Q: The target is a START-like domain-containing protein from Spirosomataceae: MTKHKFVTEFPFKTSPKVLFNYINSAGGLQQWFANHVSIDSDQNYIFEWDETLHKATHVSRPGKSARFDFLDADEGNSLEFKLILGELDGSTYLRISDTSDNDDDDELQDLWEGLISDLKDIVGG

The starting design is an 88-residue minibinder: DFAERLMERLKRFLKRLREIFKERVPGKDKPEVRKLRRWLFGALRRVRRIVRRLIEDAEENGIDERDVIRELFRIFRRALRRVLERLQ

Computed backbone of the complex, before any changes:
């Protein structure tokens, strides 16, 4: 079956440099995105949201993006966080690309809005 | 067709759960609420993966519908229990 790609964007008042720390590190992601995040000896990220571990490869473009491609039972799932500077309003935008088995865009938007609200509380908007 | 009907029932239930958590008074959420939000993100991804796998298996291998029901029921009960425990 084909995975479904969901894309959404959120504006932030903070700088891309500050925001990048929260999308491209285990400690940063653990503060808003997952209940536990670690990195194994092969530099793979291990996410825990719901008492189950999810391993992903990690590729980043410093200051620009972080991409995670999931392995094992989650194969075919991916997440990409991309920082975009809005020329018209000067805001930093976070583009989230979430590929998974979930094809309900309203559900995904609701879930991401909740998580991003937590991130905005941390970084000051 | 059976798996599709079951998936629609599950989608409706999970949508109702999301609506309940979405109707919060504006303000500061407690740490337990934030952890539950993350938990729900993962739980829904796991349920969706398993439902999708079961549909694929049923189409390819003629999986017994009772096995599909049992597996989904276990996942559903576990997800609900986790949500209820976090709300206490």

What is the site like?

A: The binder's second helix covers a hydrophobic target patch of Phe33, Trp49, Leu111, Trp112 and Leu115. Acidic target residues surround it, meeting arginines from all three binder helices. All structures and binding changes here are computed, not measured.

Q: If I introduce p.Leu40Arg into the binder, does binding go down?

A: Yes, predicted binding drops sharply against the reference, the best design so far. Leu40, on helix 2, has no steady target contact, and the candidate cannot be placed confidently. A charge may disturb nearby hydrophobic packing.

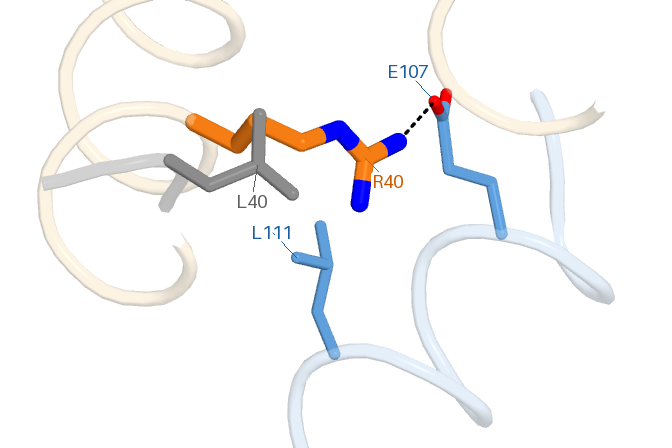
Edit p.Leu40Arg near target Glu107 and Leu111, with the old side chain gray, the new one orange and target residues blue. In every panel, a dashed line is a polar contact in that particular model; the text counts only contacts that most of the models share.

Q: What would you expect from p.Leu14Ser?

A: Expect much weaker binding. Leu14, on helix 1, only grazes target Glu107, yet serine leaves no reliable pose. Leucine may support the binder's own fold.

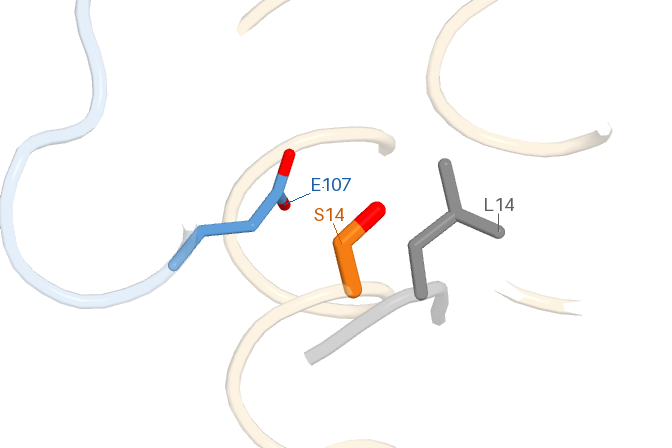
Edit p.Leu14Ser, overlaid on the earlier pose, beside target Glu107.

Q: Could p.Trp39Ala, p.Ala43Ser and p.Arg52Val together boost binding?

A: No, they likely reduce it. Along helix 2, position 39 loses its hydrogen bond to target Glu51 and position 52 its salt bridge to target Asp101, while the new serine hydrogen-bonds to target Asp50. No single edit can be blamed.

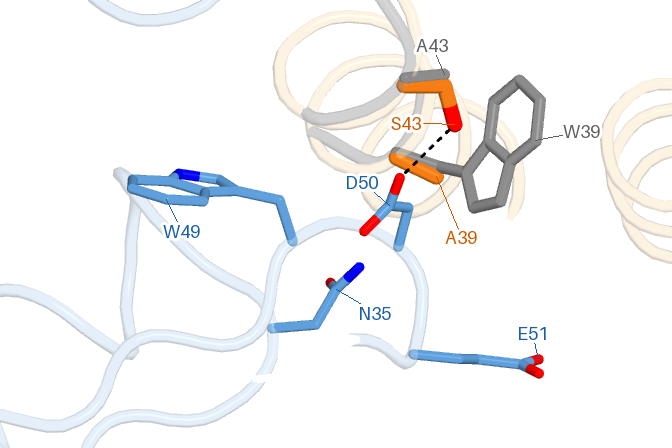
Edits p.Trp39Ala and p.Ala43Ser near target Asp50 and Glu51.

Q: How do p.Arg18Tyr, p.Phe41Ile and p.Arg48Leu alter recognition of the target?

A: Predicted recognition worsens greatly, with no dependable pose. In the reference, binder Phe41 sits in the hydrophobic patch and both arginines pair with target acids, including Glu107. Losing either aromatic bulk or charge could matter.

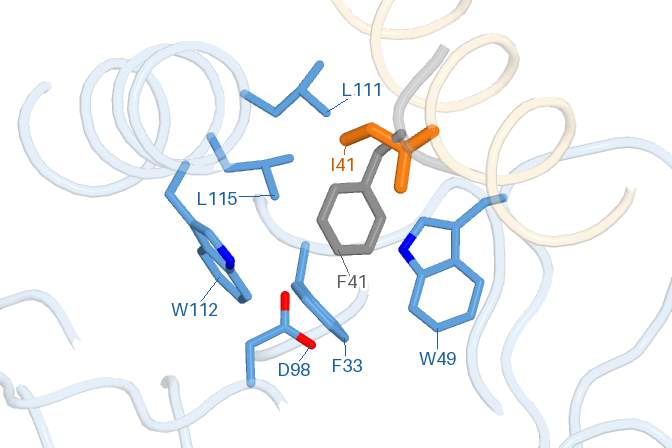
Edit p.Phe41Ile among target Phe33, Trp49, Leu111, Trp112 and Leu115.

Q: And p.Arg38Met: good idea or bad for binding?

A: Neither, really; predicted binding holds steady, and the reference stays. Methionine keeps this helix 2 position against target Trp32 through Asn35 but loses arginine's hydrogen bonds to the target backbone, suggesting that packing matters more here.

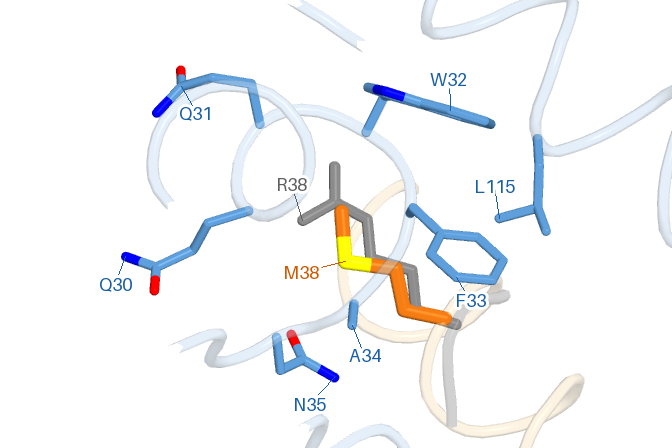
Edit p.Arg38Met beside target Gln30 through Asn35.

Q: If I introduce p.Lys22Tyr, does binding go down?

A: No, predicted binding rises greatly, and this becomes the reference. Helix 1 trades a salt bridge to target Asp110 for light contact with Asp110 and Leu111. Elsewhere, binder Arg34 gains bridges to target Asp118 and Asp121, and binder Asp29 escapes the like charge of Asp118, though binder Arg48 loses its bridge to target Asp103. The benefit may be indirect.

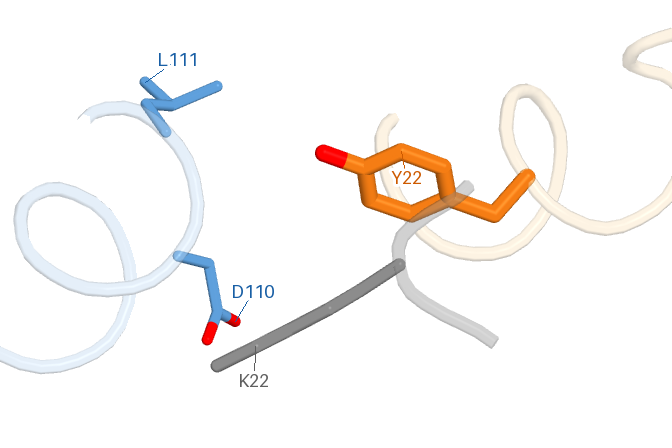
Edit p.Lys22Tyr near target Asp110 and Leu111, with the old binder overlaid on the new pose.

Q: What would you expect from p.Arg38Leu, p.Leu40Met and p.Arg46Lys?

A: Expect far weaker binding. Leucine still packs but loses hydrogen bonds to the target backbone, methionine gives up the reference's contact with target Leu111, and lysine reaches target Thr52 without the bridge to Asp50. Any of these could contribute.

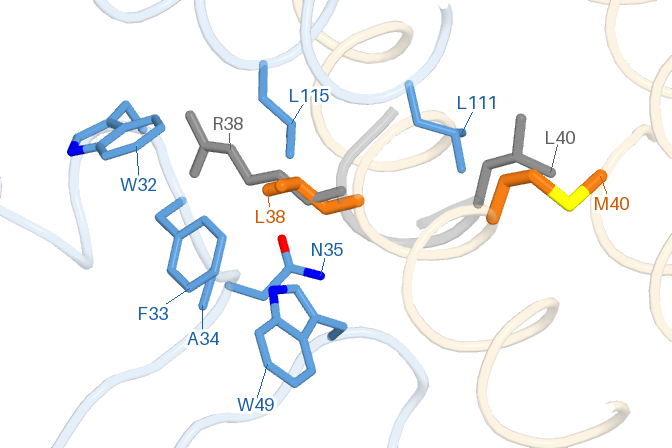
Edits p.Arg38Leu and p.Leu40Met with target Phe33, Trp49 and Leu111.

Q: Could p.Leu14Ile boost binding?

A: No, it likely reduces it severely. Isoleucine packs more closely on target Glu107, but binder Arg34 loses its bridge to target Asp121, which now lies near binder Asp29. The beta-branched side chain may shift helix 1.

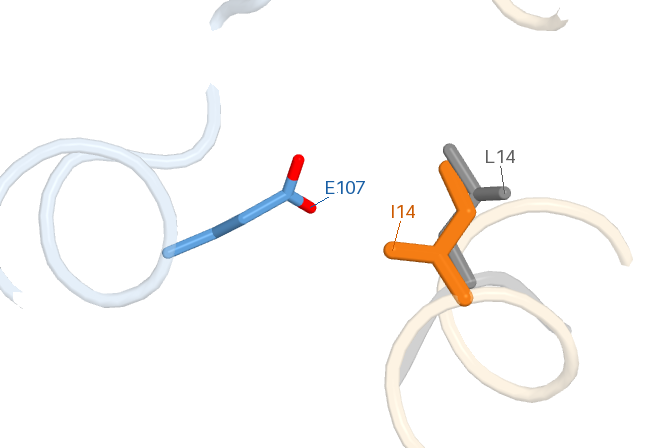
Edit p.Leu14Ile beside target Glu107.

Q: How does p.Lys11Arg alter recognition?

A: Modelled recognition improves, making this the reference. On helix 1, lysine merely rests against target Asp104; arginine adds salt bridges to it and Asp103. Its broader charged group probably spans the two acids better.

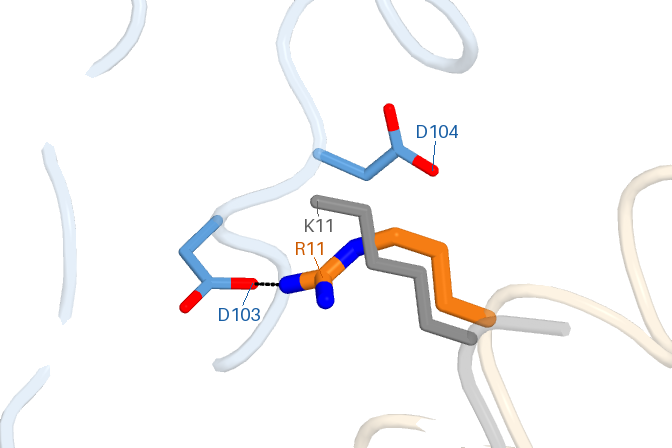
Edit p.Lys11Arg with target Asp103 and Asp104.

Q: Take p.Tyr22Phe, p.Arg46Ser and p.Arg49Tyr: good idea or bad?

A: Bad; predicted binding falls steeply, and the pose becomes uncertain. The edits remove the tyrosine hydroxyl, when Tyr22 now hydrogen-bonds to target Asp110, and the arginines bridging to target Asp50 and Asp74. Their effects cannot be separated.

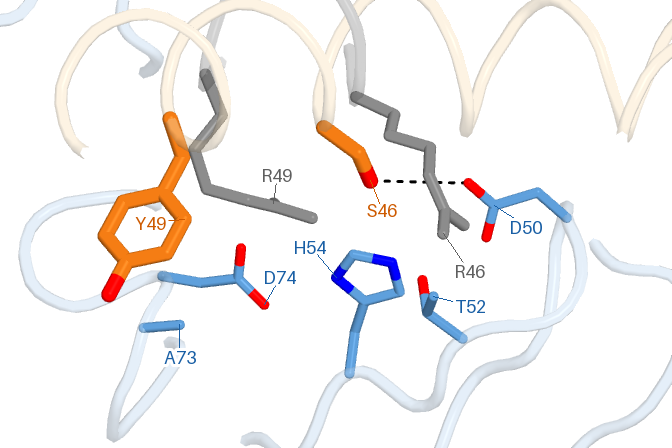
Edits p.Arg46Ser and p.Arg49Tyr near target Asp50, Thr52 and Asp74.

Q: If I introduce p.Leu44Ile, p.Arg49Ser and p.Arg52Val, does binding go down?

A: No, predicted binding goes up, and all three enter the reference. On helix 2, isoleucine keeps the packing against target Glu107 and Leu111, and valine against target Met1 and Asp101, while the bridges to Asp74 and Asp101 disappear. New packing by binder Leu14 and Arg18 may compensate.

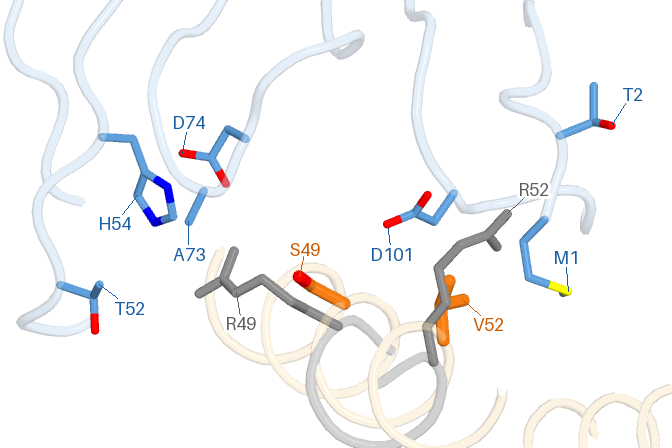
Edits p.Arg52Val and p.Arg49Ser near target Met1, Asp74 and Asp101.

Q: What would you expect from p.Leu40Tyr, p.Glu56Asp and p.Arg82Met?

A: Expect much weaker binding. Positions 40 and 56 keep their contacts with target Leu111 and Met1, but methionine on helix 3 loses the bridges to target Asp50 and Glu51. Binder Tyr22 also leaves target Asp110. Both losses plausibly contribute.

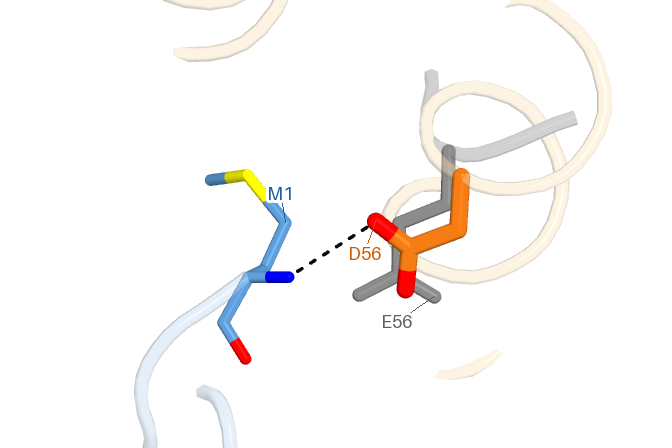
Edit p.Glu56Asp beside target Met1.

Q: Could p.Ala43Ser alone boost binding?

A: No, it likely reduces it drastically. Alanine's backbone hydrogen-bonds to target Asp50, and the serine candidate has no trustworthy pose. Serine's weaker preference for helices might matter, but the contacts give no clear explanation.

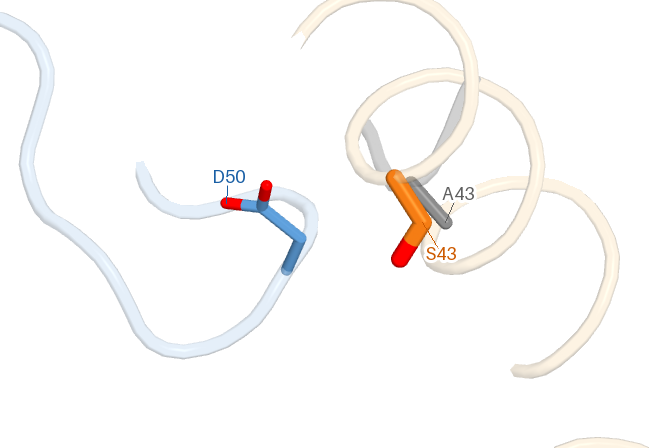
Edit p.Ala43Ser beside target Asp50.

Q: How does p.Gly42Trp alter recognition?

A: Predicted recognition worsens markedly. Glycine, on helix 2, just brushes target Trp49 and Asp50. Tryptophan packs against target Trp49 and His54, but binder Tyr22 and Trp39 lose their hydrogen bonds, suggesting that its bulk displaces the binder.

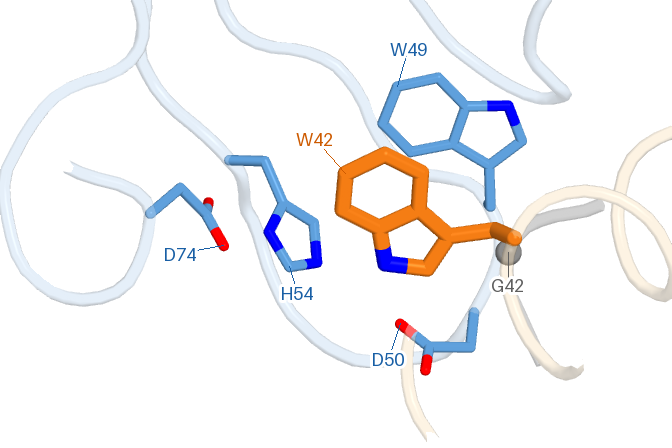
Edit p.Gly42Trp near target Trp49, Asp50 and His54.

Q: What about p.Arg38Ser, p.Trp39Ala and p.Ala43His: good idea or bad?

A: Bad; computed binding plunges, and no convincing pose emerges. Shortening positions 38 and 39 probably strips packing from target Trp32 through Asn35 and Asp50, while histidine may crowd Asp50.

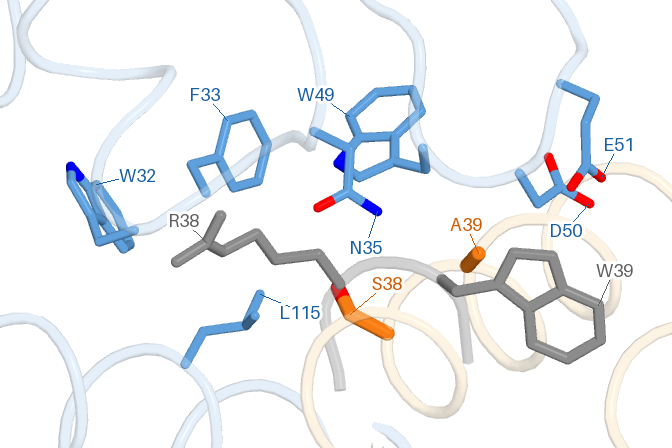
Edits p.Arg38Ser and p.Trp39Ala, overlaid on the earlier pose, near target Trp32, Asn35 and Asp50.

Q: If I introduce p.Leu14Ser, p.Trp39Gly and p.Arg46Glu, does binding go down?

A: Yes, predicted binding drops heavily. Serine swaps packing for a hydrogen bond at target Glu107, glycine loses tryptophan's hold on target Asp50 and Glu51, and glutamate forfeits the Asp50 bridge. Negative charge probably suits that acidic loop poorly, though this candidate doesn't isolate it.

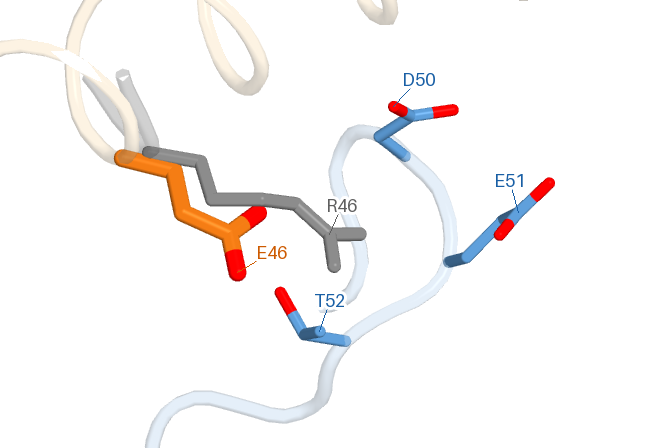
Edit p.Arg46Glu near target Asp50, Glu51 and Thr52.

Q: What would you expect from p.Asp67Glu?

A: Expect roughly unchanged binding, so the reference stays. This helix 3 position keeps its charge, and neither side chain steadily touches the target.

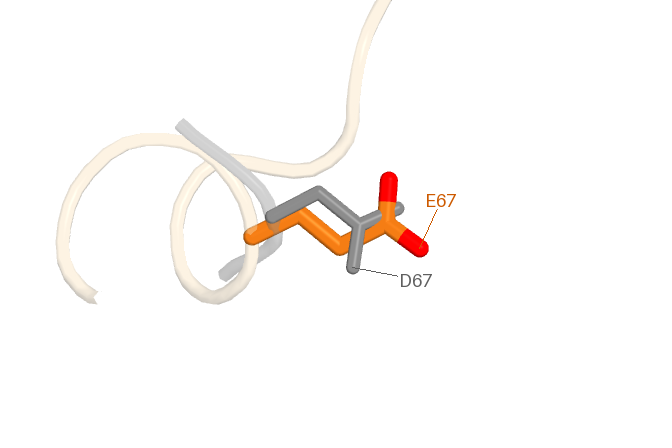
Edit p.Asp67Glu, with no target residue close enough to draw.

Q: Which design is best overall?

A: The one carrying p.Lys11Arg, p.Lys22Tyr, p.Leu44Ile, p.Arg49Ser and p.Arg52Val, with a confident modelled interface and far better predicted binding than the start: DFAERLMERLRRFLKRLREIFYERVPGKDKPEVRKLRRWLFGAIRRVRSIVVRLIEDAEENGIDERDVIRELFRIFRRALRRVLERLQ

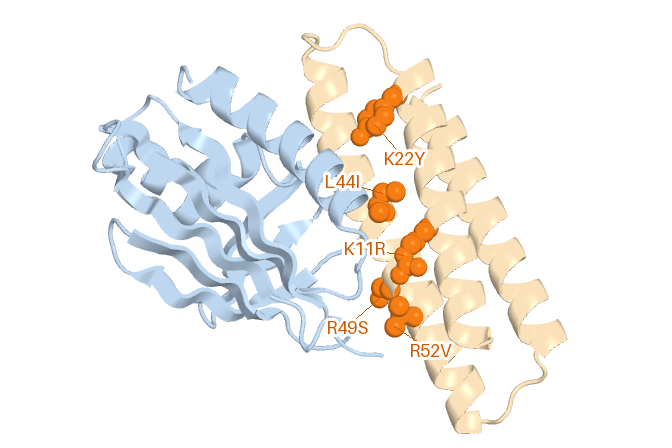
The final complex, with the target pale blue, the binder pale orange and changed side chains as orange spheres.

Q: So what does this target want from a binder?

A: The predictions favor a hydrophobic centre with a positive rim. Aromatic binder Phe41 covers the patch, with aliphatic Leu40 and Ile44 against target Leu111. Binder arginines 18, 37, 45, 46, 48 and 82 meet the surrounding acids, while those at 49 and 52 can go, at least alongside Ile44. Tyrosine at 22 and arginine at 11 each help individually, although the latter's bridges don't persist in the final model.

They also favor keeping binder Leu14, Trp39, a long side chain at 38, and small Gly42 and Ala43. Avoid charge at 40, bulk at 42 and probably acids facing the rim. Even conservative swaps at 14 and 43 are predicted to be costly.